Side-chain changes in a minibinder against a DUF559 domain-containing protein

The target is a DUF559 domain-containing protein from Micrococcaceae.

Target sequence: MTGHRLDVSDGDVVEFDGVAVTAVSRTWLDLATVLPLEDLIVAGDQIVSEHVRSFGPPTTAMVPRHELSAFVATHGRSWGIQKARLALDRLRVGVDSPPETLVRLTLEDAGLPEFAVNYPLRDRHGSIVAWTDLGCEAFQTCIEYDGEHHLTPEQQARDMARDAKVAEVGWAQVKLNRLDLQEGGWRIVAKVRKTLLRQGWRQGIPELLRSSGGLPRREPA

Starting design, a 64-residue minibinder: MRRVSAEEVIAEFRRNPYDNFIRALYPIFAGMMSEEDARRVAEELSRSEEPWIRRVGRAVLRRR

Modelled complex:
């Protein structure tokens, strides 16, 4: 249940679940007037995020992506609408955390192949053996974002076990941390590009021109 | 228009920041808070442990 605590009876403001969805969509559109594009996409990915996993609580979206899309389509005269449309096109359902969005956007802006969010790796029998933050099936490449952690022995053992499972299904894994996000994410691009080349991806296919991460439209820093 | 207090909104935000950050902002953009209360909510967001929520809070503070 969302929004019932804020009993607001004026305008399109919340008294029921459907009104709570509208209030979230309106606020996201309003944020387009104050946030740079990347932060608006981060917020949008969190708003539309939903997934089910083998363990841990399932998540449901605050607003389903198709409902957010419909809301934007009917508000074409709002301030910030151009930025909101750009952000909407780049949202992905299933993101667990903002750094995963930032990694994905960095790859898209560099013209690398698209990585699906929250991607399950499967063995030859179709059973899920691992969940990855980002996965590119075309080149059997996945990405794990792990914040700046000092690994305990238990964490290191879990990492090694997961690495073995990824390798067993023939996938290459790129591990990233917060330092990789610095300076415009050039280390991310370098690491992922290198792995993709080993996995058979070849420069010369204009992935940049086909994907939402096409020609760079990022605001200068 | 009904006014919403900063205390109500901050309490909800603290219970579940990811689910409630956007709901904390809606009364501000809808004009349902005094400027003082709106500033207090945005300041709370700007102190979040989540860097992106902090940036949202700071952006809202600058607008005001």
């Amino acid at each position: 249940m969302t929004g019932h605590r804020l009993d607001v009876s004026d305008g399109d403001v919340v008294e029921f679940d459907g009104v709570a969805v509208t209030a979230v969509s309106r606020t996201w559109l309003d944020l387009a007037t104050v946030l740079p594009l990347e932060d608006l996409i981060v917020a949008g990915d969190q708003i539309v995020s939903e997934h089910v996993r083998s363990f841990g609580p399932p998540t449901t979206a605050m607003v389903p992506r198709h409902e957010l899309s419909a809301f934007v389509a009917t508000h074409g005269r709002s301030w910030g609408i151009q930025k909101a449309r750009l952000a909407l096109d780049r949202l992905r359902v299933g993101v667990d955390s903002p750094p995963e969005t930032l990694v994905r956007l960095t790859l898209e802006d560099a013209g690398l192949p698209e990585f699906a969010v929250n991607y399950p790796l499967r063995d030859r029998h179709g059973s899920i053996v691992a969940w990855t933050d980002l996965g590119c099936e075309a080149f059997q490449t996945c990405i794990e974002y792990d914040g700046e952690h000092h690994l305990t022995p238990e964490q290191q053992a879990r990492d090694m076990a997961r690495d073995a499972k990824v390798a067993e299904v023939g996938w290459a894994q790129v591990k990233l941390n917060r330092l990789d996000l610095q300076e415009g994410g050039w280390r991310i691009v370098a690491k992922v590009r290198k792995t993709l080349l080993r996995q058979g991806w070849r420069q010369g296919i204009p992935e940049l021109l086909r994907s939402s991460g096409g020609l760079p439209r990022r605001e200068p820093a | 228009m009904r006014r919403v207090s900063a205390e109500e909104v901050i309490a909800e935000f603290r219970r579940n920041p990811y689910d409630n950050f956007i709901r904390a902002l809606y009364p501000i953009f809808a004009g349902m808070m005094s400027e003082e209360d709106a500033r207090r909510v945005a300041e709370e967001l700007s102190r979040s442990e989540e860097p992106w929520i902090r940036r949202v809070g700071r952006a809202v503070l600058r607008r005001r």

All structures and binding changes described here come from computational predictions for each variant, and none is measured.

The first mutant makes the edit I22Y in the binder's second helix. Should the binder carry it, its predicted affinity for the target falls sharply. Ile22 packs against the target's Val24, Thr27, Ile47 and Met62, whereas with tyrosine the complex cannot be placed reliably. A long ring ending in a hydroxyl probably fits poorly in this largely nonpolar site, and the starting design remains the running best.

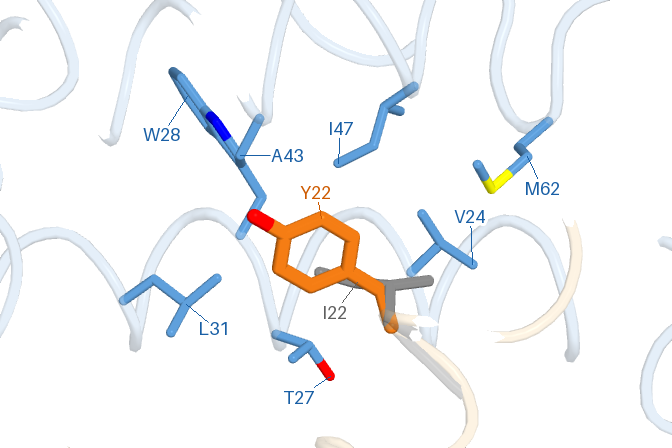
I22Y laid onto the earlier pose near target Val24, Thr27, Ile47 and Met62, with the old side chain gray, the new one orange and target residues blue. Dashes in these pictures mark polar contacts in a single prediction; the text follows the consensus of the predictions, so the two can differ.

The next mutant carries F29N, in the same helix, and its predicted affinity is compromised. Phe29 lies against target Thr27, Asp30 and Leu31. Asparagine still touches Thr27 and hydrogen-bonds to it and to Asp30, but both this position and binder Leu25 lose Leu31. Although binder Tyr26 gains target Val24, the new contacts apparently do not repay the lost packing in this design.

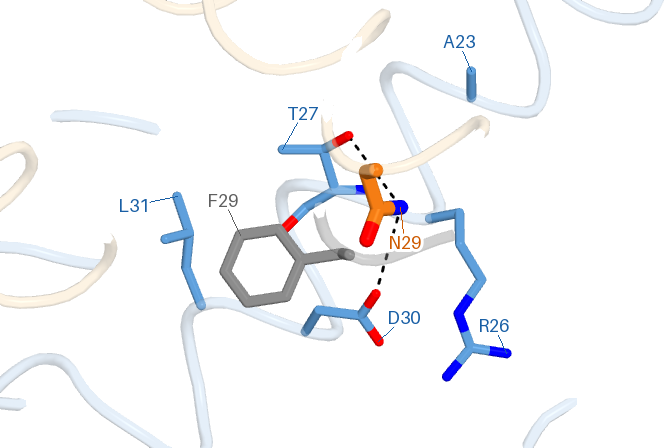
F29N beside target Thr27, Asp30 and Leu31.

After R63D, near the end of the fourth helix, the binder is predicted to bind much as before. The pose shifts, but aspartate rests on target Val34 as arginine does. The tolerance of a charge reversal suggests that this contact owes little to charge. The edit is not kept.

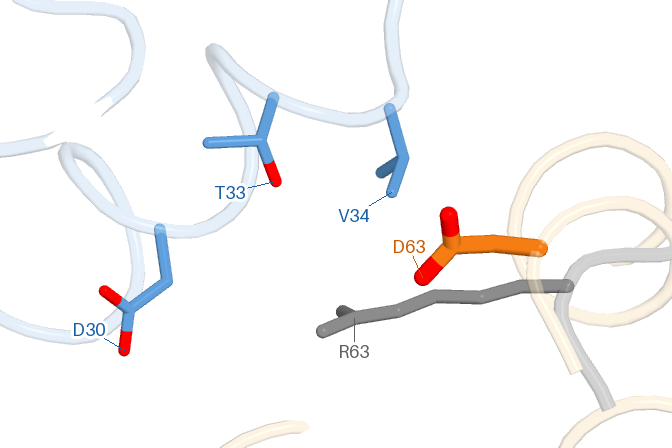
R63D near target Thr33 and Val34.

Y26F and R55L together are expected to lower affinity greatly. Binder Tyr26 packs on target Ala23, and Arg55, in the fourth helix, forms a salt bridge with target Asp39. The mutant loses both the hydroxyl and the positive charge, and has no dependable pose. Leaving Asp39 without its partner is a plausible cause, but the two edits cannot be separated.

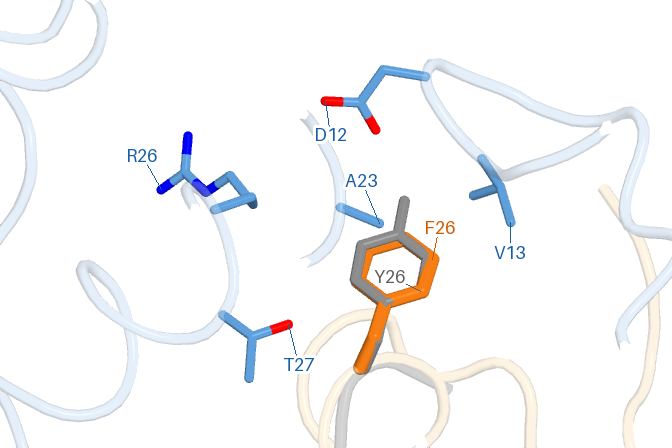
Y26F laid onto the earlier pose near target Ala23, Arg26 and Thr27.

Should the binder carry P27R, in the second helix, its computed affinity falls. Pro27 has no lasting contact with the target, and the arginine mutant's placement is uncertain, so the contacts offer no explanation. Proline may help to shape the helix that presents the neighbouring side chains.

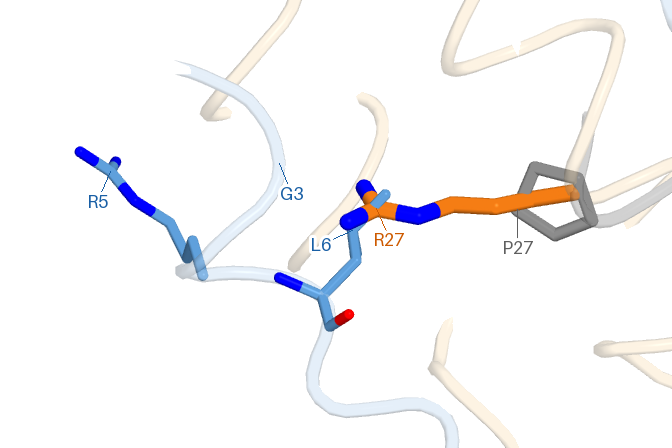
P27R laid onto the earlier pose near target Gly3, Arg5 and Leu6.

For F29I, predicted affinity is compromised. The phenyl ring spans target Thr27, Asp30 and Leu31, while the isoleucine mutant settles into no trustworthy arrangement. Since isoleucine is also nonpolar, hydrophobicity alone seems insufficient here, and the ring's reach or flat shape may matter.

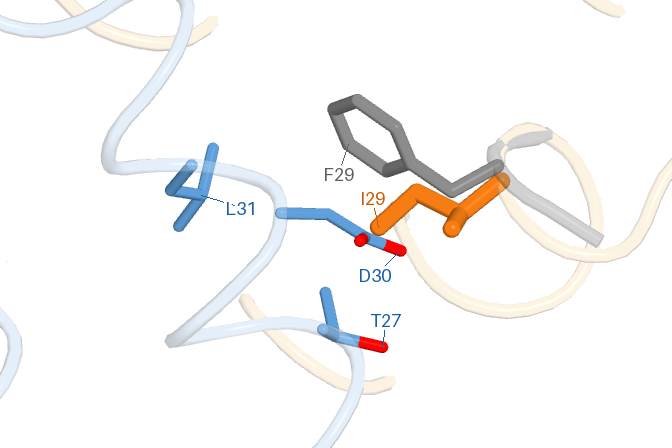
F29I laid onto the earlier pose beside target Thr27, Asp30 and Leu31.

After Y26V, the binder is predicted to bind far more tightly. Where tyrosine touches target Ala23, valine packs on Val24 and Thr27, and the pose shifts. Binder Ile22 gains target Ala43, while binder Trp52 exchanges target Val42 for Pro99. A compact nonpolar side chain plausibly lets the second helix seat itself better than a bulky ring allows. This mutant becomes the running best.

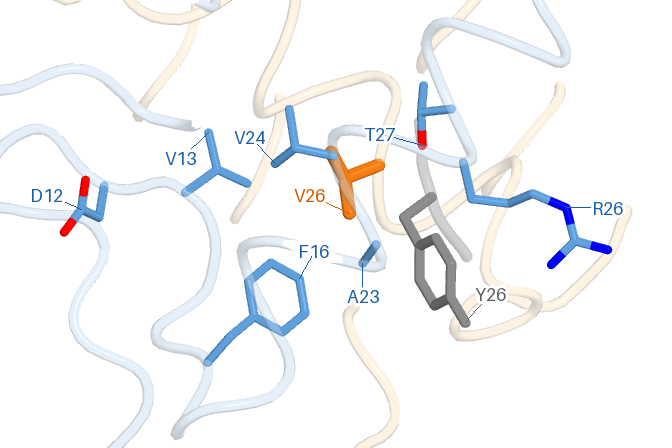
Y26V among target Ala23, Val24 and Thr27.

A30R, one helical turn further along, is expected to leave affinity about level. Ala30 makes no consistent contact. In a shifted pose, arginine forms a salt bridge with target Asp30 but also lies against the like-charged target Arg26. Attraction and repulsion may cancel, and the edit is not retained.

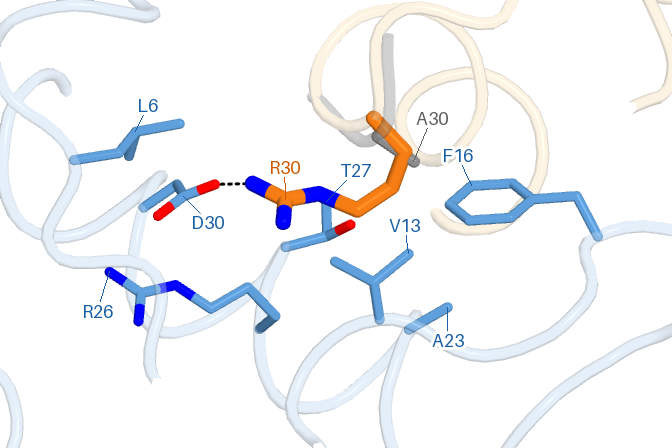
A30R near target Arg26, Thr27 and Asp30.

Should the binder carry both A24V and R63H, its modelled affinity holds roughly steady. Binder position 24, in the second helix, makes no regular contact with either side chain, and histidine preserves arginine's contact with target Val34. The pose moves and binder Phe21 reaches target Pro98, without evident benefit. The running best is unchanged.

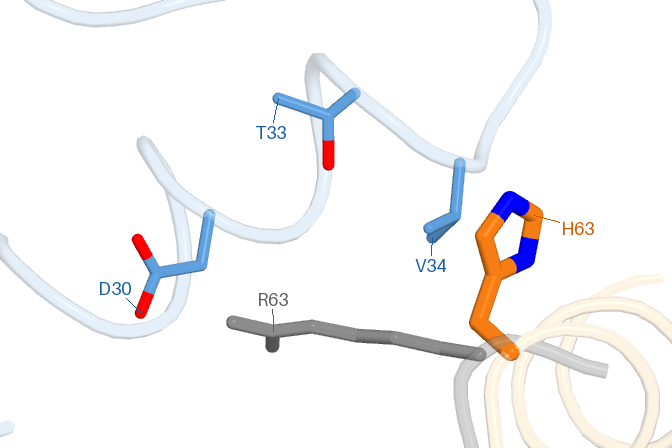
R63H near target Thr33 and Val34.

For R15K with A42M, predicted affinity is improved. These positions lie in the binder's first and third helices, and neither holds a steady target contact before or after. The pose shifts and binder Ala59 loses target Val34, which does not account for a gain. An indirect effect through the binder's own packing is possible, but neither edit can be credited alone. Both enter the running best.

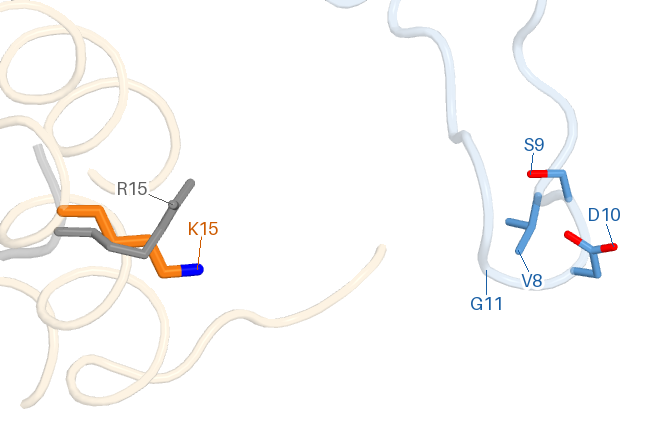
R15K near target Val8, Ser9, Asp10 and Gly11.

After V56M, in the fourth helix, the binder is expected to bind as before. Valine packs on target Leu35; methionine keeps that contact and extends to Asp39, while binder Phe21 picks up target Ala43 as the pose adjusts. The site appears to accept a longer nonpolar chain without rewarding it, so valine stays.

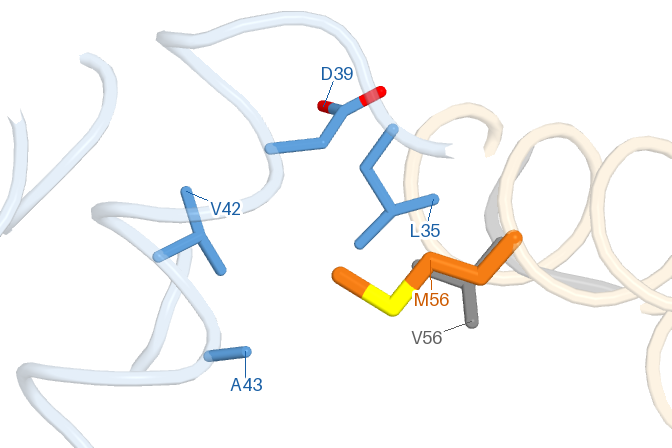
V56M beside target Leu35 and Asp39.

F29Q in the binder is expected to lower affinity. Of the ring's three target partners, Thr27, Asp30 and Leu31, glutamine retains only Thr27. The pose shifts, bringing binder Pro27 onto target Phe16 and breaking a hydrogen bond from binder Arg63 to the backbone of target Thr33. The flexible amide seems to cover this patch less well than the ring, and it is not adopted.

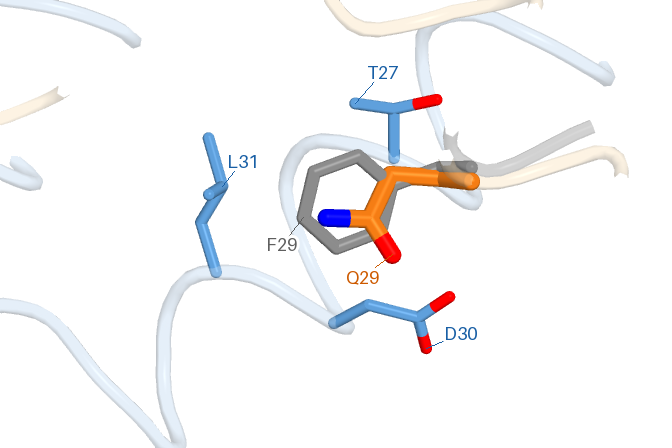
F29Q beside target Thr27, Asp30 and Leu31.

Should the binder carry Y18L, at the start of the second helix, its predicted affinity changes little. Tyr18 lies on target Ser97 and Pro98, whereas leucine, in a shifted pose, touches only Pro98. Nonpolar contact with the proline may be enough here. The running best keeps tyrosine.

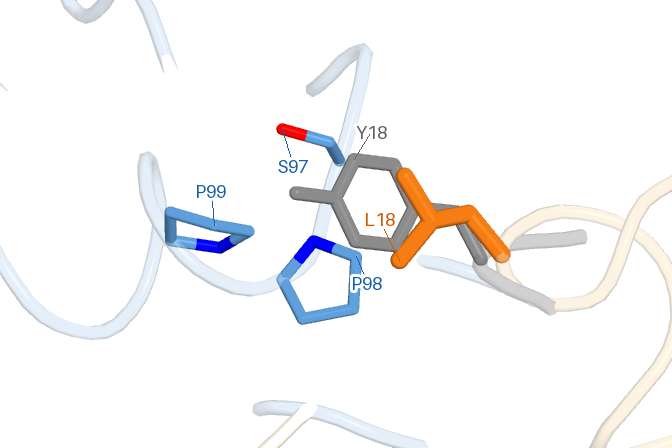
Y18L near target Ser97, Pro98 and Pro99.

For F29N, now on the running best with Y26V, R15K and A42M, predicted affinity is essentially unaltered. Asparagine again gives up target Leu31, while touching Thr27 and hydrogen-bonding to Asp30. As the pose shifts, binder Phe21 gains target Ala43 and binder Val26 gains target Thr27, but binder Ile22 loses target Met62 and binder Arg63 its bond to target Thr33. The same edit is costly in the starting design, so its effect appears to depend on how the surrounding packing compensates. Phe29 is kept.

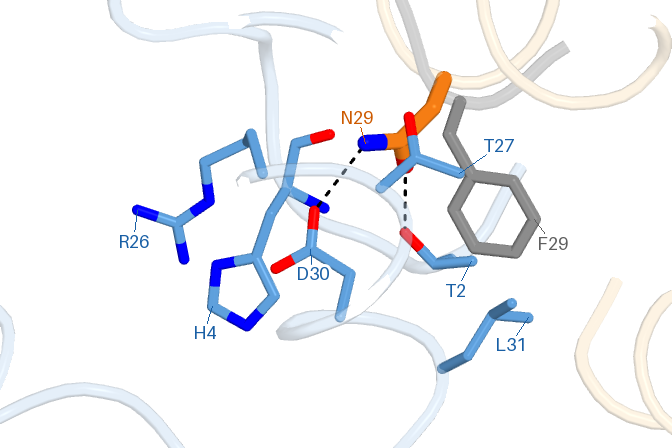
F29N near target Arg26, Thr27, Asp30 and Leu31.

After F21W, in the second helix, the binder is predicted to bind more tightly. Phenylalanine rests on the polar target Gln46, whereas tryptophan packs on Val42 and Ala43, and the neighbouring binder Ile22 takes up Gln46. The broader indole probably covers these small nonpolar side chains more effectively. This mutant becomes the running best.

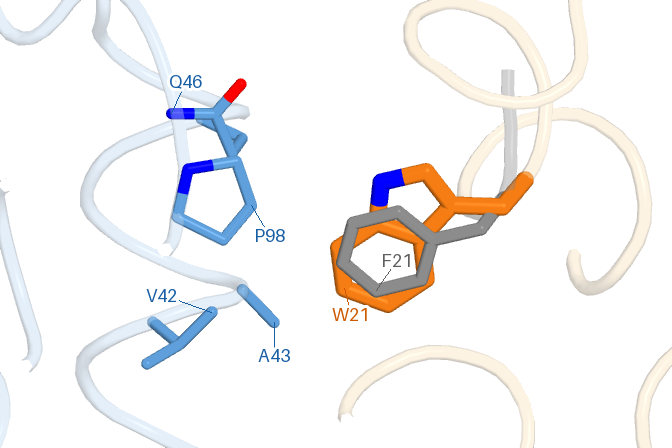
F21W among target Val42, Ala43, Gln46 and Pro98.

S5T, in the binder's N-terminal loop, is expected to leave affinity intact. The pose shifts, but neither serine nor threonine engages the target consistently. Little effect is unsurprising for a conservative change away from the interface, and it is not carried forward.

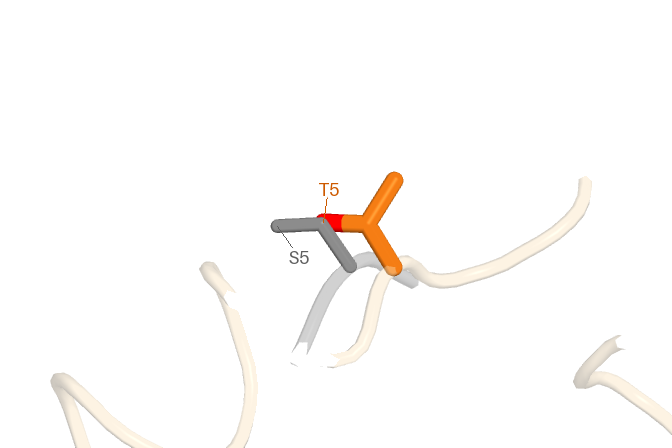
S5T, with no target residue close enough to be drawn.

Should the binder carry A30R and R63S, its computed affinity stays about the same. Arginine at binder position 30, where alanine makes no stable contact, now only grazes target Ala23, Arg26 and Thr27, without the earlier salt bridge. Serine maintains the contact with target Val34, and binder Val26 loses target Ala23 as the pose moves. Both positions again appear tolerant, and neither edit is kept.

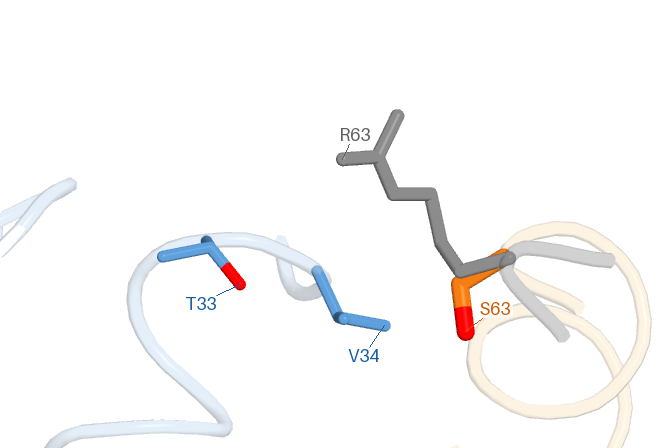
R63S near target Thr33 and Val34.

For N20R with R55W, predicted affinity is severely compromised. Asn20, in the second helix, has no persistent target contact, while Arg55 both packs against target Asp39 and pairs with its charge. The mutant yields no credible pose. Both mutants that remove Arg55 fare very poorly, which points to the salt bridge, although each carries a second edit that could be responsible.

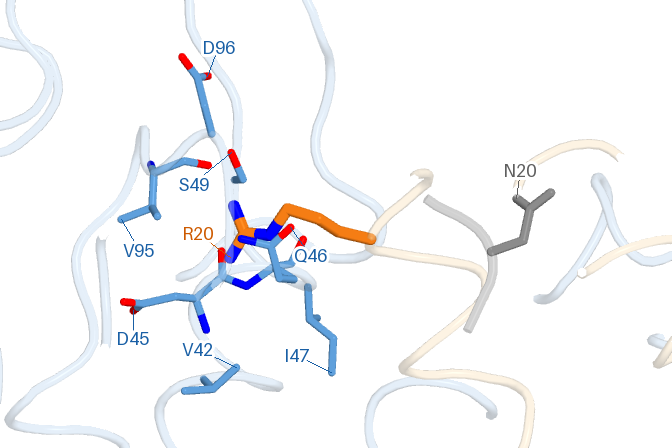
N20R laid onto the earlier pose near target Asp45, Gln46, Ile47 and Asp96.

The best design overall carries R15K, F21W, Y26V and A42M. It is predicted to bind far better than the starting design, and its interface is modelled with confidence.

Final design: MRRVSAEEVIAEFRKNPYDNWIRALVPIFAGMMSEEDARRVMEELSRSEEPWIRRVGRAVLRRR

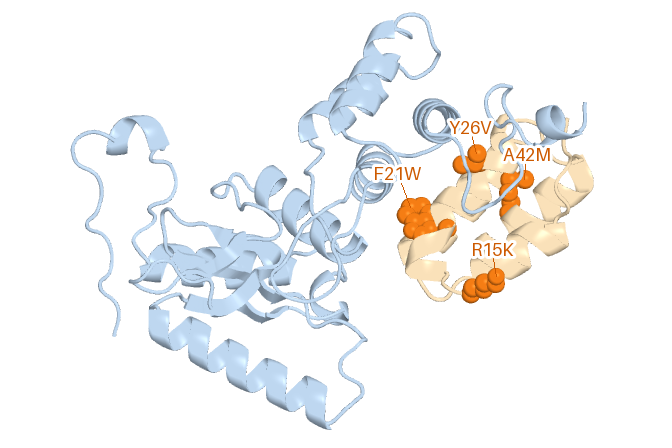
The final complex, with the target pale blue, the binder pale orange and the side chains that differ from the start as orange spheres.

Against this target, the predictions favor a mainly nonpolar face on the binder's second helix, with each side chain sized to its site. Binder position 21 suits a broad tryptophan over target Val42 and Ala43. Position 22 suits isoleucine against target Ala43, Gln46, Ile47 and Met62, and position 26 a compact valine against target Val19, Ala23 and Val24. Phenylalanine is the most dependable choice at position 29, covering target Thr27 and Asp30 and sharing Leu31 with binder Leu25. On the fourth helix, the predictions favor keeping Arg55 opposite target Asp39, flanked by valine or methionine at position 56 on target Leu35 and by Trp52, never itself edited, on target Val42, Pro98 and Pro99.

Binder positions 5, 18, 30 and 63 tolerate the substitutions tried, while Lys15 and Met42 are favored as a pair for reasons the contacts leave open. The predictions disfavor tyrosine at binder positions 22 and 26, arginine in place of Pro27, isoleucine or glutamine at position 29 and, less certainly, a nonpolar replacement for Arg55. Asparagine at position 29 at best breaks even, and an added charge at position 30, facing both target Arg26 and Asp30, brings no predicted gain.